Student: The target is UPF0102 protein EBY57_06105 from Actinomycetota, and the binder is a nanobody.

Target sequence: MADSYRRGVLAERRVALNYQRCGFVVLERNWRCRAGELDLIVARDSTLVIVEVKWRRSAHFGGPAAAVTETKQSRMRAATAIWLAEHPEWSQRDDVAMRFDVAAVTGGEINILESAF

Starting nanobody: QVQLVETGGGLVQPGGSLRLSCTASGFTFSDYFMTWYRQAPGKQRELVAVILADGSSTNYTDSVRGRFTISRDNTKNMVYLQMNSLKPEDTAVYYCNVDLGKSWGQGTQVTVSS

Co-folded model of the target and the binder:
């Protein structure tokens, strides 16, 4: 339990650094609301990206474990809508390109599935 | 096809009330959260309110909190926005939206004027 928690925190940190190297700024980490929890929200120019971080110990990372269930996708979109209600600097812009990414982390590798859903 | 039809707009005096309705079709309505947006003349579209699929939770932008109430009836595929204590700055075209989707209806005009 504590070991899984530490690996999850390290995975999220590594993913955040990966986006920052690509010019994104981190707006939120582990943001929570009544609808659910968002692992990362990052932005670059007019692009807003909500990132689900998934880590795996083994070579199984590329299979169904990388997928986000429809229920989880719905909860993430609802949480994003709630976040937008609180952030008019983003929700009032008509030039925003919004997407949902999945970052699969296995050992030392990060595999970003852009616009995963 | 997702179709969203907004009704209930009109002209109202400051301090008045209006109730907007949105009829939704082309998807399993009860599976998705719904939002209301508005766009005032010369401004960008802004999110106003959110309601979860089962109606269990709502949220609002600060400028309408305490005055507006979003609700839904999953048996009729309807989402509503009750607007009380209306102010001139609430003047806008109001739109409903599903699942942060890209499909928009024509909207319904709300005008608050003395």
């Amino acid at each position: 339990m504590a070991d899984s928690y530490r690996r999850g925190v390290l995975a999220e940190r590594r993913v955040a650094l990966n986006y920052q190297r690509c010019g994104f700024v981190v707006l939120e980490r582990n943001w929570r609301c009544r609808a659910g929890e968002l692992d990362l929200i990052v932005a670059r120019d007019s692009t807003l990206v909500i990132v689900e971080v998934k880590w795996r110990r083994s070579a199984h990372f590329g299979g169904p474990a990388a997928a986000v269930t429809e229920t989880k996708q719905s909860r993430m979109r609802a949480a994003t809508a709630i976040w937008l209600a609180e952030h008019p600097e983003w929700s009032q812009r008509d030039d925003v390109a919004m997407r949902f990414d999945v970052a699969a982390v296995t050992g030392g590798e990060i595999n970003i599935l852009e616009s995963a859903f | 096809q997702v179709q969203l039809v907004e009704t209930g707009g009109g002209l109202v005096q400051p301090g008045g009330s209006l109730r907007l309705s949105c009829t939704a079709s082309g998807f399993t309505f009860s599976d998705y959260f719904m939002t209301w947006y508005r766009q005032a003349p010369g401004k960008q579209r802004e999110l106003v309110a959110v309601i979860l699929a089962d109606g269990s939770s709502t949220n609002y932008t600060d400028s309408v909190r305490g005055r507006f109430t979003i609700s839904r009836d999953n048996t009729k595929n309807m989402v509503y926005l009750q607007m009380n204590s209306l102010k001139p700055e609430d003047t806008a075209v109001y739109y409903c939206n599903v699942d942060l989707g890209k499909s928009w209806g024509q909207g319904t005009q709300v005008t608050v004027s003395s």

Tutor: Every structure and binding effect here is computed, and none is measured in a laboratory.

Student: Numbering sequentially along each chain, what do the nanobody swaps L52I in CDR2 and D99T in CDR3 do?

Tutor: Predicted affinity is much lower. In the starting design, our reference, Leu52 rests against target Ala35, and Asp99 forms a salt bridge with target Arg77. Threonine lacks the charge for that bridge, but the variant cannot be placed reliably, and either swap could be responsible.

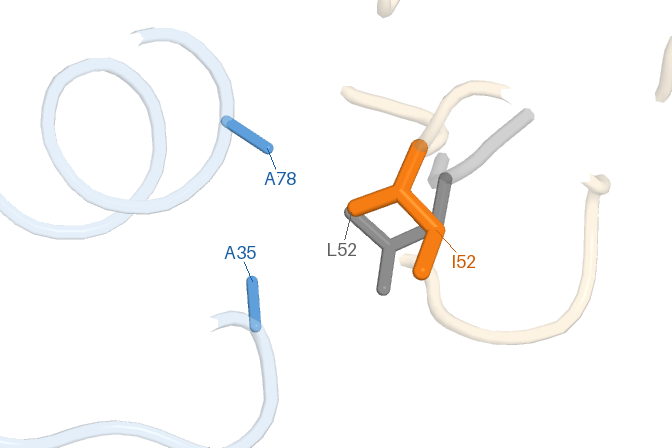
L52I near target Ala35 and Ala78, with the old side chain gray, the new one orange and target residues blue. These views use one predicted model apiece and draw its polar contacts as dashes; the text follows the consensus of the predictions, so the two can differ.

Student: What about D99N with L100M, both in CDR3?

Tutor: The pair is predicted to weaken binding. Asparagine removes the charge facing Arg77, while flexible methionine replaces a leucine lying against Thr80 and Ala81 on a target helix. The new contacts are uncertain.

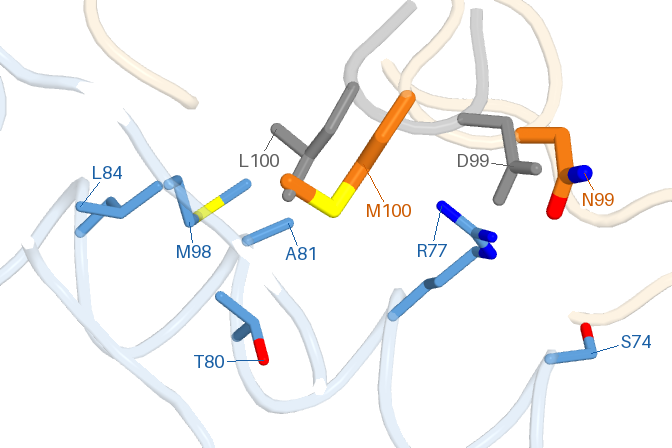
D99N and L100M near target Arg77, Thr80 and Ala81.

Student: And S57A alone, in CDR2?

Tutor: It is predicted to be harmless, with no gain, so the reference stays. Alanine touches Arg34 in a target loop just as serine does, suggesting that the hydroxyl adds little here.

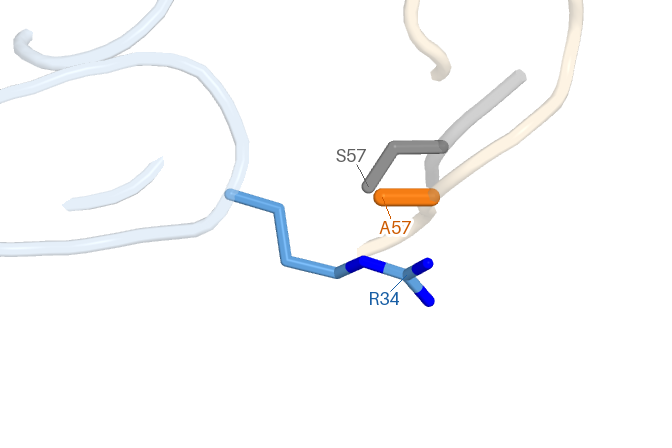
S57A beside target Arg34.

Student: How does D99S with L100T fare?

Tutor: It is far inferior by the score. These small polar residues probably sacrifice both the salt bridge and leucine's hydrophobic contact, though the binding arrangement is unresolved.

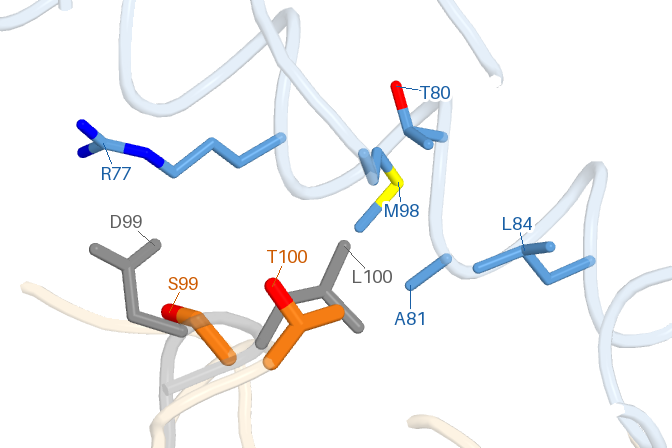
D99S and L100T laid onto the reference pose, near target Arg77, Thr80 and Ala81.

Student: What happens with S57I and D99G?

Tutor: Predicted affinity is lower. Isoleucine adds bulk where serine meets target Arg34, and glycine leaves no side chain for Arg77. Without a dependable pose, their effects cannot be separated.

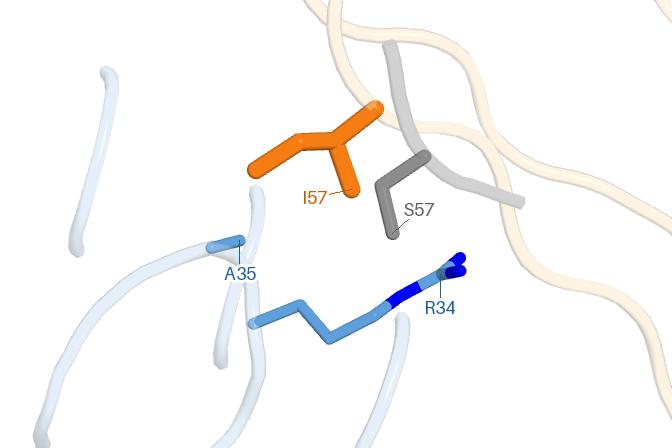
S57I near target Arg34 and Ala35.

Student: Suppose F33L in CDR1 comes with S57N?

Tutor: That is predicted to be harmful. The nanobody's Phe33 covers target Arg77, Ala78 and Ala81, and leucine may cover them less well than a flat ring. However, the placement is uncertain and asparagine could contribute.

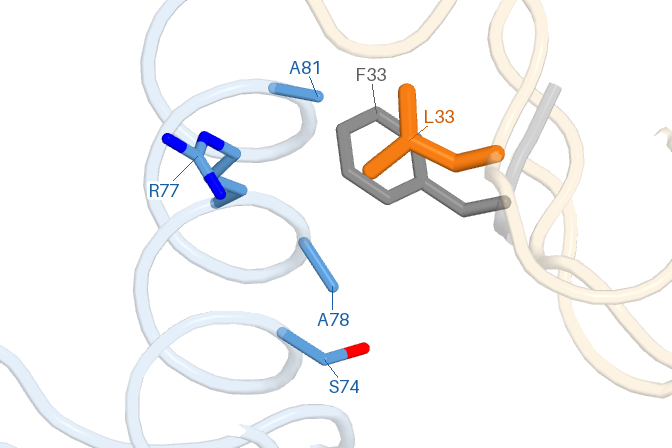
F33L near target Arg77, Ala78 and Ala81.

Student: What does L100Y do by itself?

Tutor: It is predicted to weaken binding. The site by target Thr80 and Ala81 may suit leucine better than a large, rigid ring with a polar tip, though no trustworthy pose confirms this.

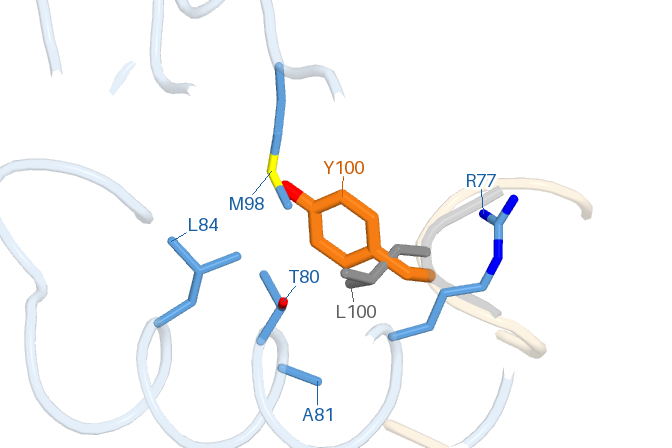
L100Y near target Thr80, Ala81 and Leu84.

Student: And Y32A in CDR1 with S57Y?

Tutor: This variant is inferior by the score. Tyr32 has no lasting contact with the target to lose, while the new tyrosine brings bulk near Arg34. The pose is too uncertain to reveal a cause.

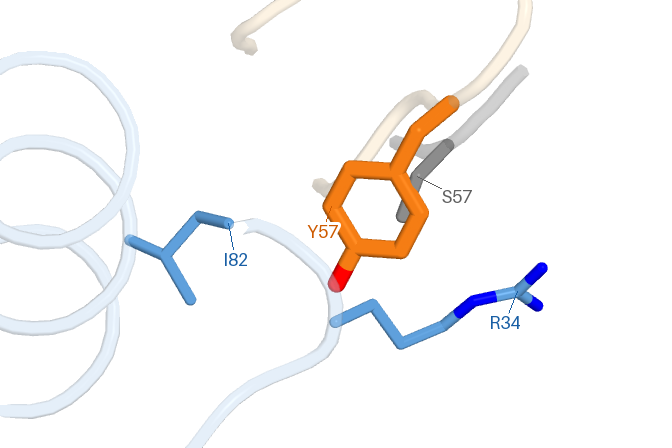
S57Y near target Arg34 and Ile82.

Student: How about F33L with N59Y in CDR2?

Tutor: Predicted affinity is lower. The Phe33 ring goes, along with Asn59, which touches target Ile82 and hydrogen-bonds to Glu86. Either loss might matter, and the replacements cannot be positioned with confidence.

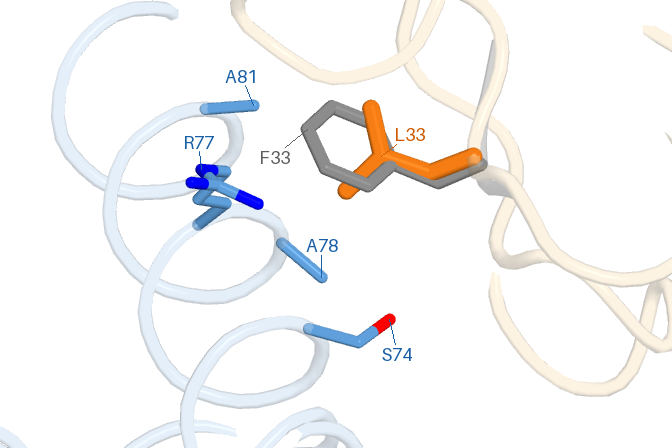
F33L laid onto the reference pose, near target Arg77, Ala78 and Ala81.

Student: What comes of G101S in CDR3?

Tutor: It is predicted to strengthen binding greatly, and becomes the reference. Neither glycine nor serine holds a steady contact with the target, but the pose shifts. Leu52 reaches target Arg75, Leu100 reaches target Phe100, and Ser57 hydrogen-bonds to the Arg34 backbone. Meanwhile, framework Gln44 and Glu46 lose their hydrogen bonds to target Asp94 and Gln92. Serine is less flexible than glycine, so it may act indirectly by restraining the loop.

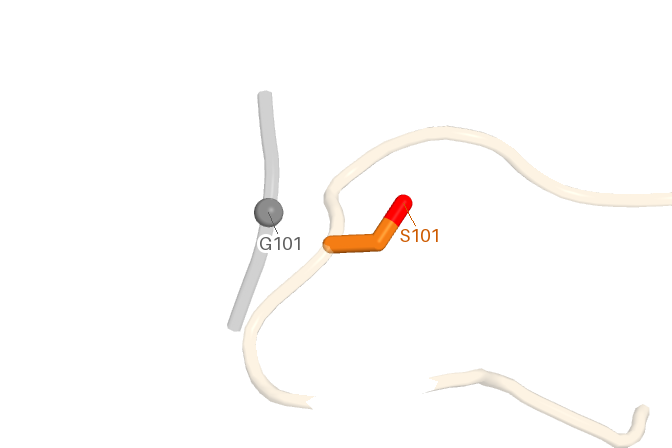
G101S, with no target residue close enough to be drawn.

Student: On that background, what about Y32I with S57A?

Tutor: The pair is predicted to be helpful, and both swaps carry forward. Tyr32 grazes target Arg77, whereas Ile32 grazes Ser74. Ala57 gives up the hydrogen bond and only brushes Arg34. Framework Leu47 gains contact with target Ile82, although framework Arg65 comes near the similarly charged Arg34. These mixed changes don't clearly explain the gain.

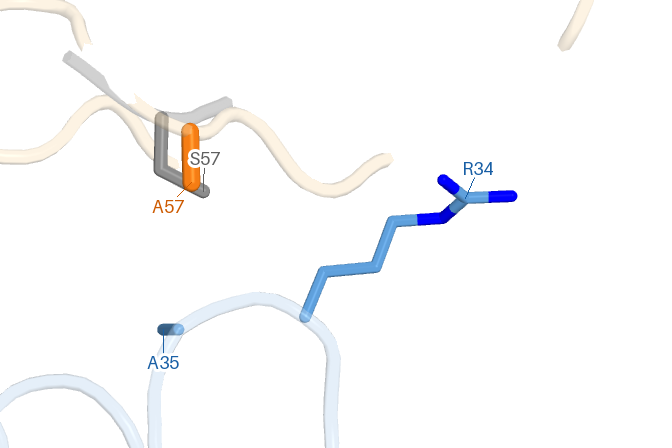
S57A near target Arg34 and Ala35.

Student: And D31N in CDR1 with N59W?

Tutor: This variant is superior by the score and becomes the reference. Asp31 sits near target Glu70, negative beside negative, whereas neutral Asn31 lightly touches Glu70 and Ser74. Trp59 keeps the contact with Ile82 and offers it a broader hydrophobic face. Arg65 also no longer sits close to target Arg34. Reduced repulsion and better packing could both contribute.

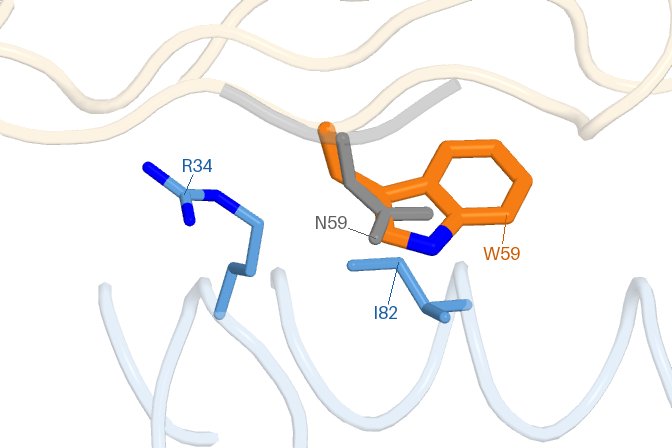
N59W near target Arg34 and Ile82.

Student: What does D99N do alone?

Tutor: Predicted affinity is much lower. The salt bridge to target Arg77 dwindles to a faint contact, and Leu52 loses Arg75, although Gln44 gains a hydrogen bond to the target's Gln92 backbone. Asparagine is nearly the same shape as aspartate, so the charge is probably what matters.

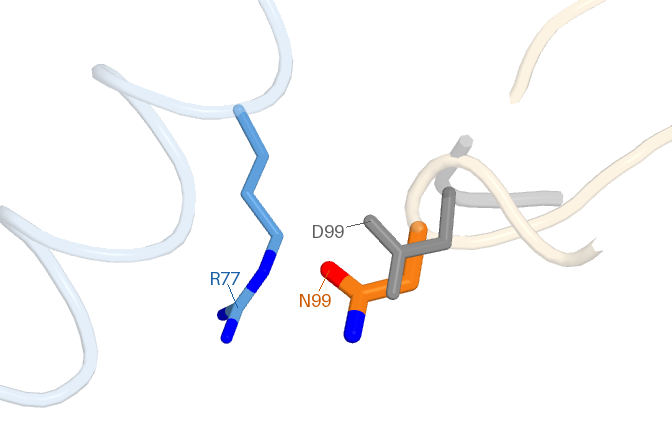
D99N beside target Arg77.

Student: And F33L alone?

Tutor: It is predicted to be very harmful, so we keep phenylalanine. Leucine still meets target Arg77 and Ala78 but misses Ala81. In CDR2, Val50 also loses target Ile82 and Leu52 loses Ala35. The ring seems to span the helix and help seat the neighboring loop.

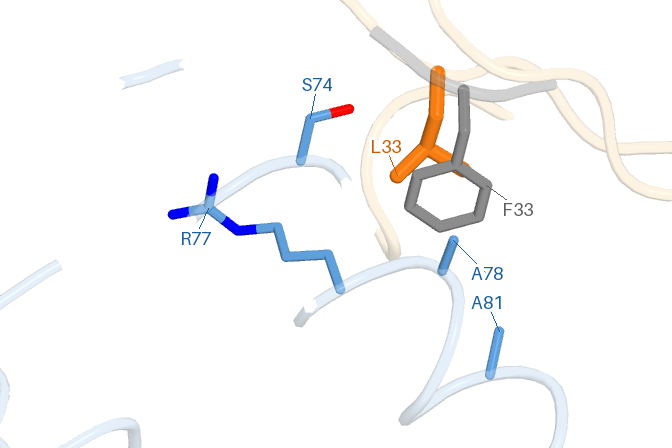
F33L near target Arg77, Ala78 and Ala81.

Student: What about S56Y in CDR2?

Tutor: It is inferior by the score. Ser56 hydrogen-bonds to target Arg75, while tyrosine makes no lasting contact. Both carry a hydroxyl, but tyrosine's probably sits too far from the backbone to make the same bond.

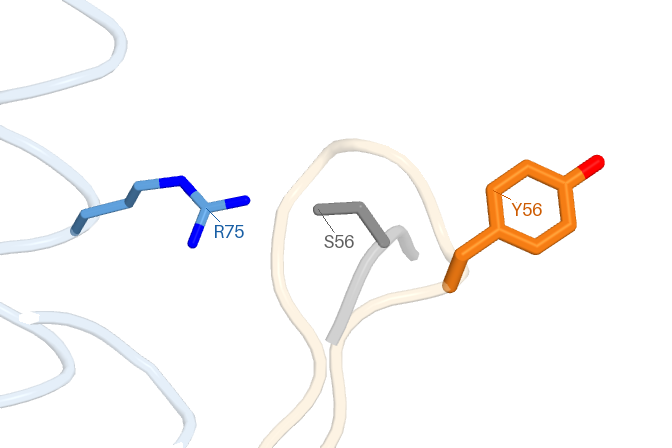
S56Y near target Arg75.

Student: What if I32Y and W59N restore those starting residues?

Tutor: Together they are predicted to weaken binding sharply. Tyr32 lacks isoleucine's light touch on target Ser74, and Asn59 still meets Ile82, but with a smaller, polar side chain. That supports keeping Ile32 and Trp59, without showing which matters more.

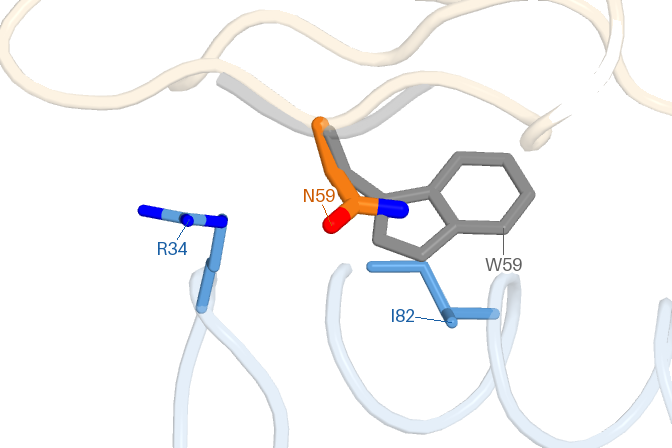
W59N near target Arg34 and Ile82.

Student: How does I32L with D99K fare?

Tutor: It is far inferior by the score. Leucine changes the branching of a marginal contact, while lysine puts a positive charge where aspartate pairs with target Arg77. Repulsion is plausible, but the swaps come together and the pose is unreliable.

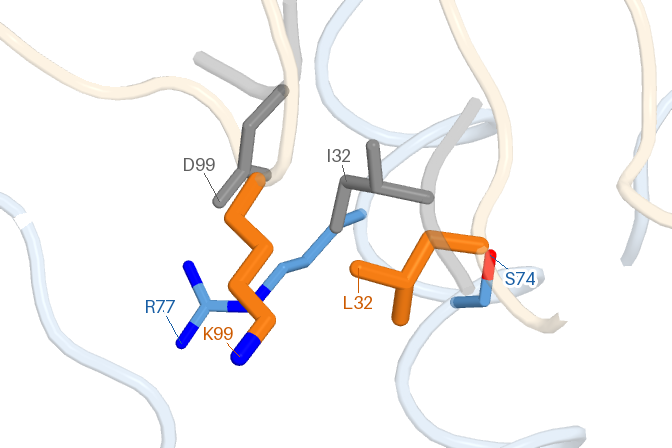
I32L and D99K near target Ser74 and Arg77.

Student: And W59V with D99W?

Tutor: Predicted affinity is much lower. Val59 keeps target Ile82 and adds Arg34. Trp99 lies against target Arg77, Thr80, Met98 and Phe100, but the salt bridge is gone, and Leu100 loses its hold on Arg77, Thr80 and Phe100. Tryptophan appears to displace its neighbor, and the smaller residue at 59 may add to the cost.

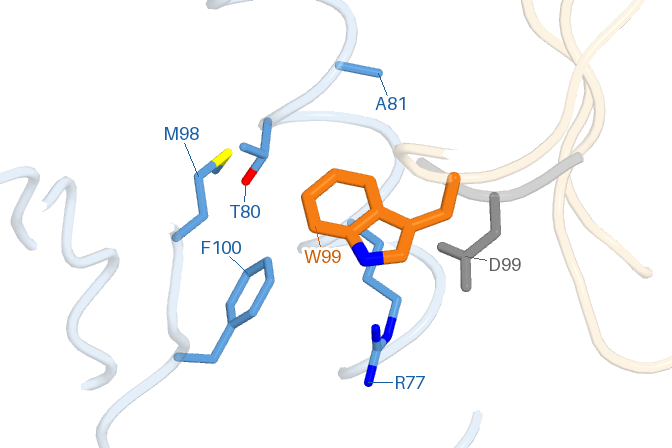
D99W near target Arg77, Thr80, Met98 and Phe100.

Student: Which design comes out best overall?

Tutor: The one carrying D31N, Y32I, S57A, N59W and G101S. It is far superior to the start by the score, and its interface is predicted with confidence.

Final nanobody: QVQLVETGGGLVQPGGSLRLSCTASGFTFSNIFMTWYRQAPGKQRELVAVILADGSATWYTDSVRGRFTISRDNTKNMVYLQMNSLKPEDTAVYYCNVDLSKSWGQGTQVTVSS

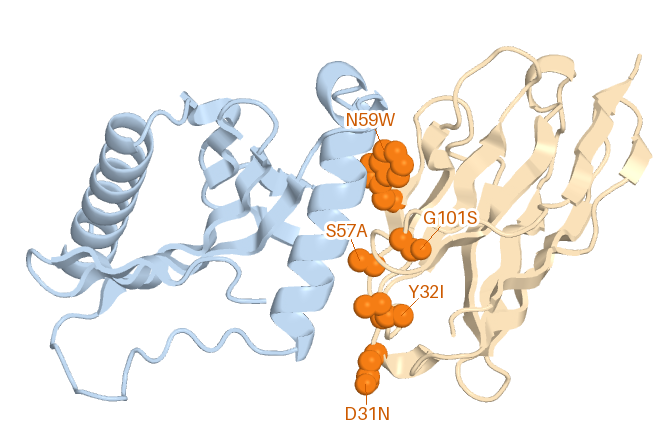
The final complex, with the target pale blue, the nanobody pale orange and the side chains that differ from the start as orange spheres.

Student: So what does this target want from a binder?

Tutor: The predictions favor a negative charge and hydrophobic cover along the target helix bearing Arg77. On the nanobody, that means Asp99 pairing with Arg77, the Phe33 ring spanning Arg77, Ala78 and Ala81, and Leu100 reaching Thr80, Ala81 and the target's Phe100. Leu47, Val50 and Trp59 gather around target Ile82, while Leu52 and the small, polar Ser56 engage Arg75.

Around that core, they favor serine over glycine at 101, apparently for an indirect effect. Neutral Asn31 near target Glu70, Ile32 and Trp59 are favored too, though only in combinations, and either serine or alanine is tolerated at 57.

Avoid removing or reversing the charge at 99, trading the ring at 33 for leucine, or putting tyrosine at 56 or 100, since each is expected to weaken binding.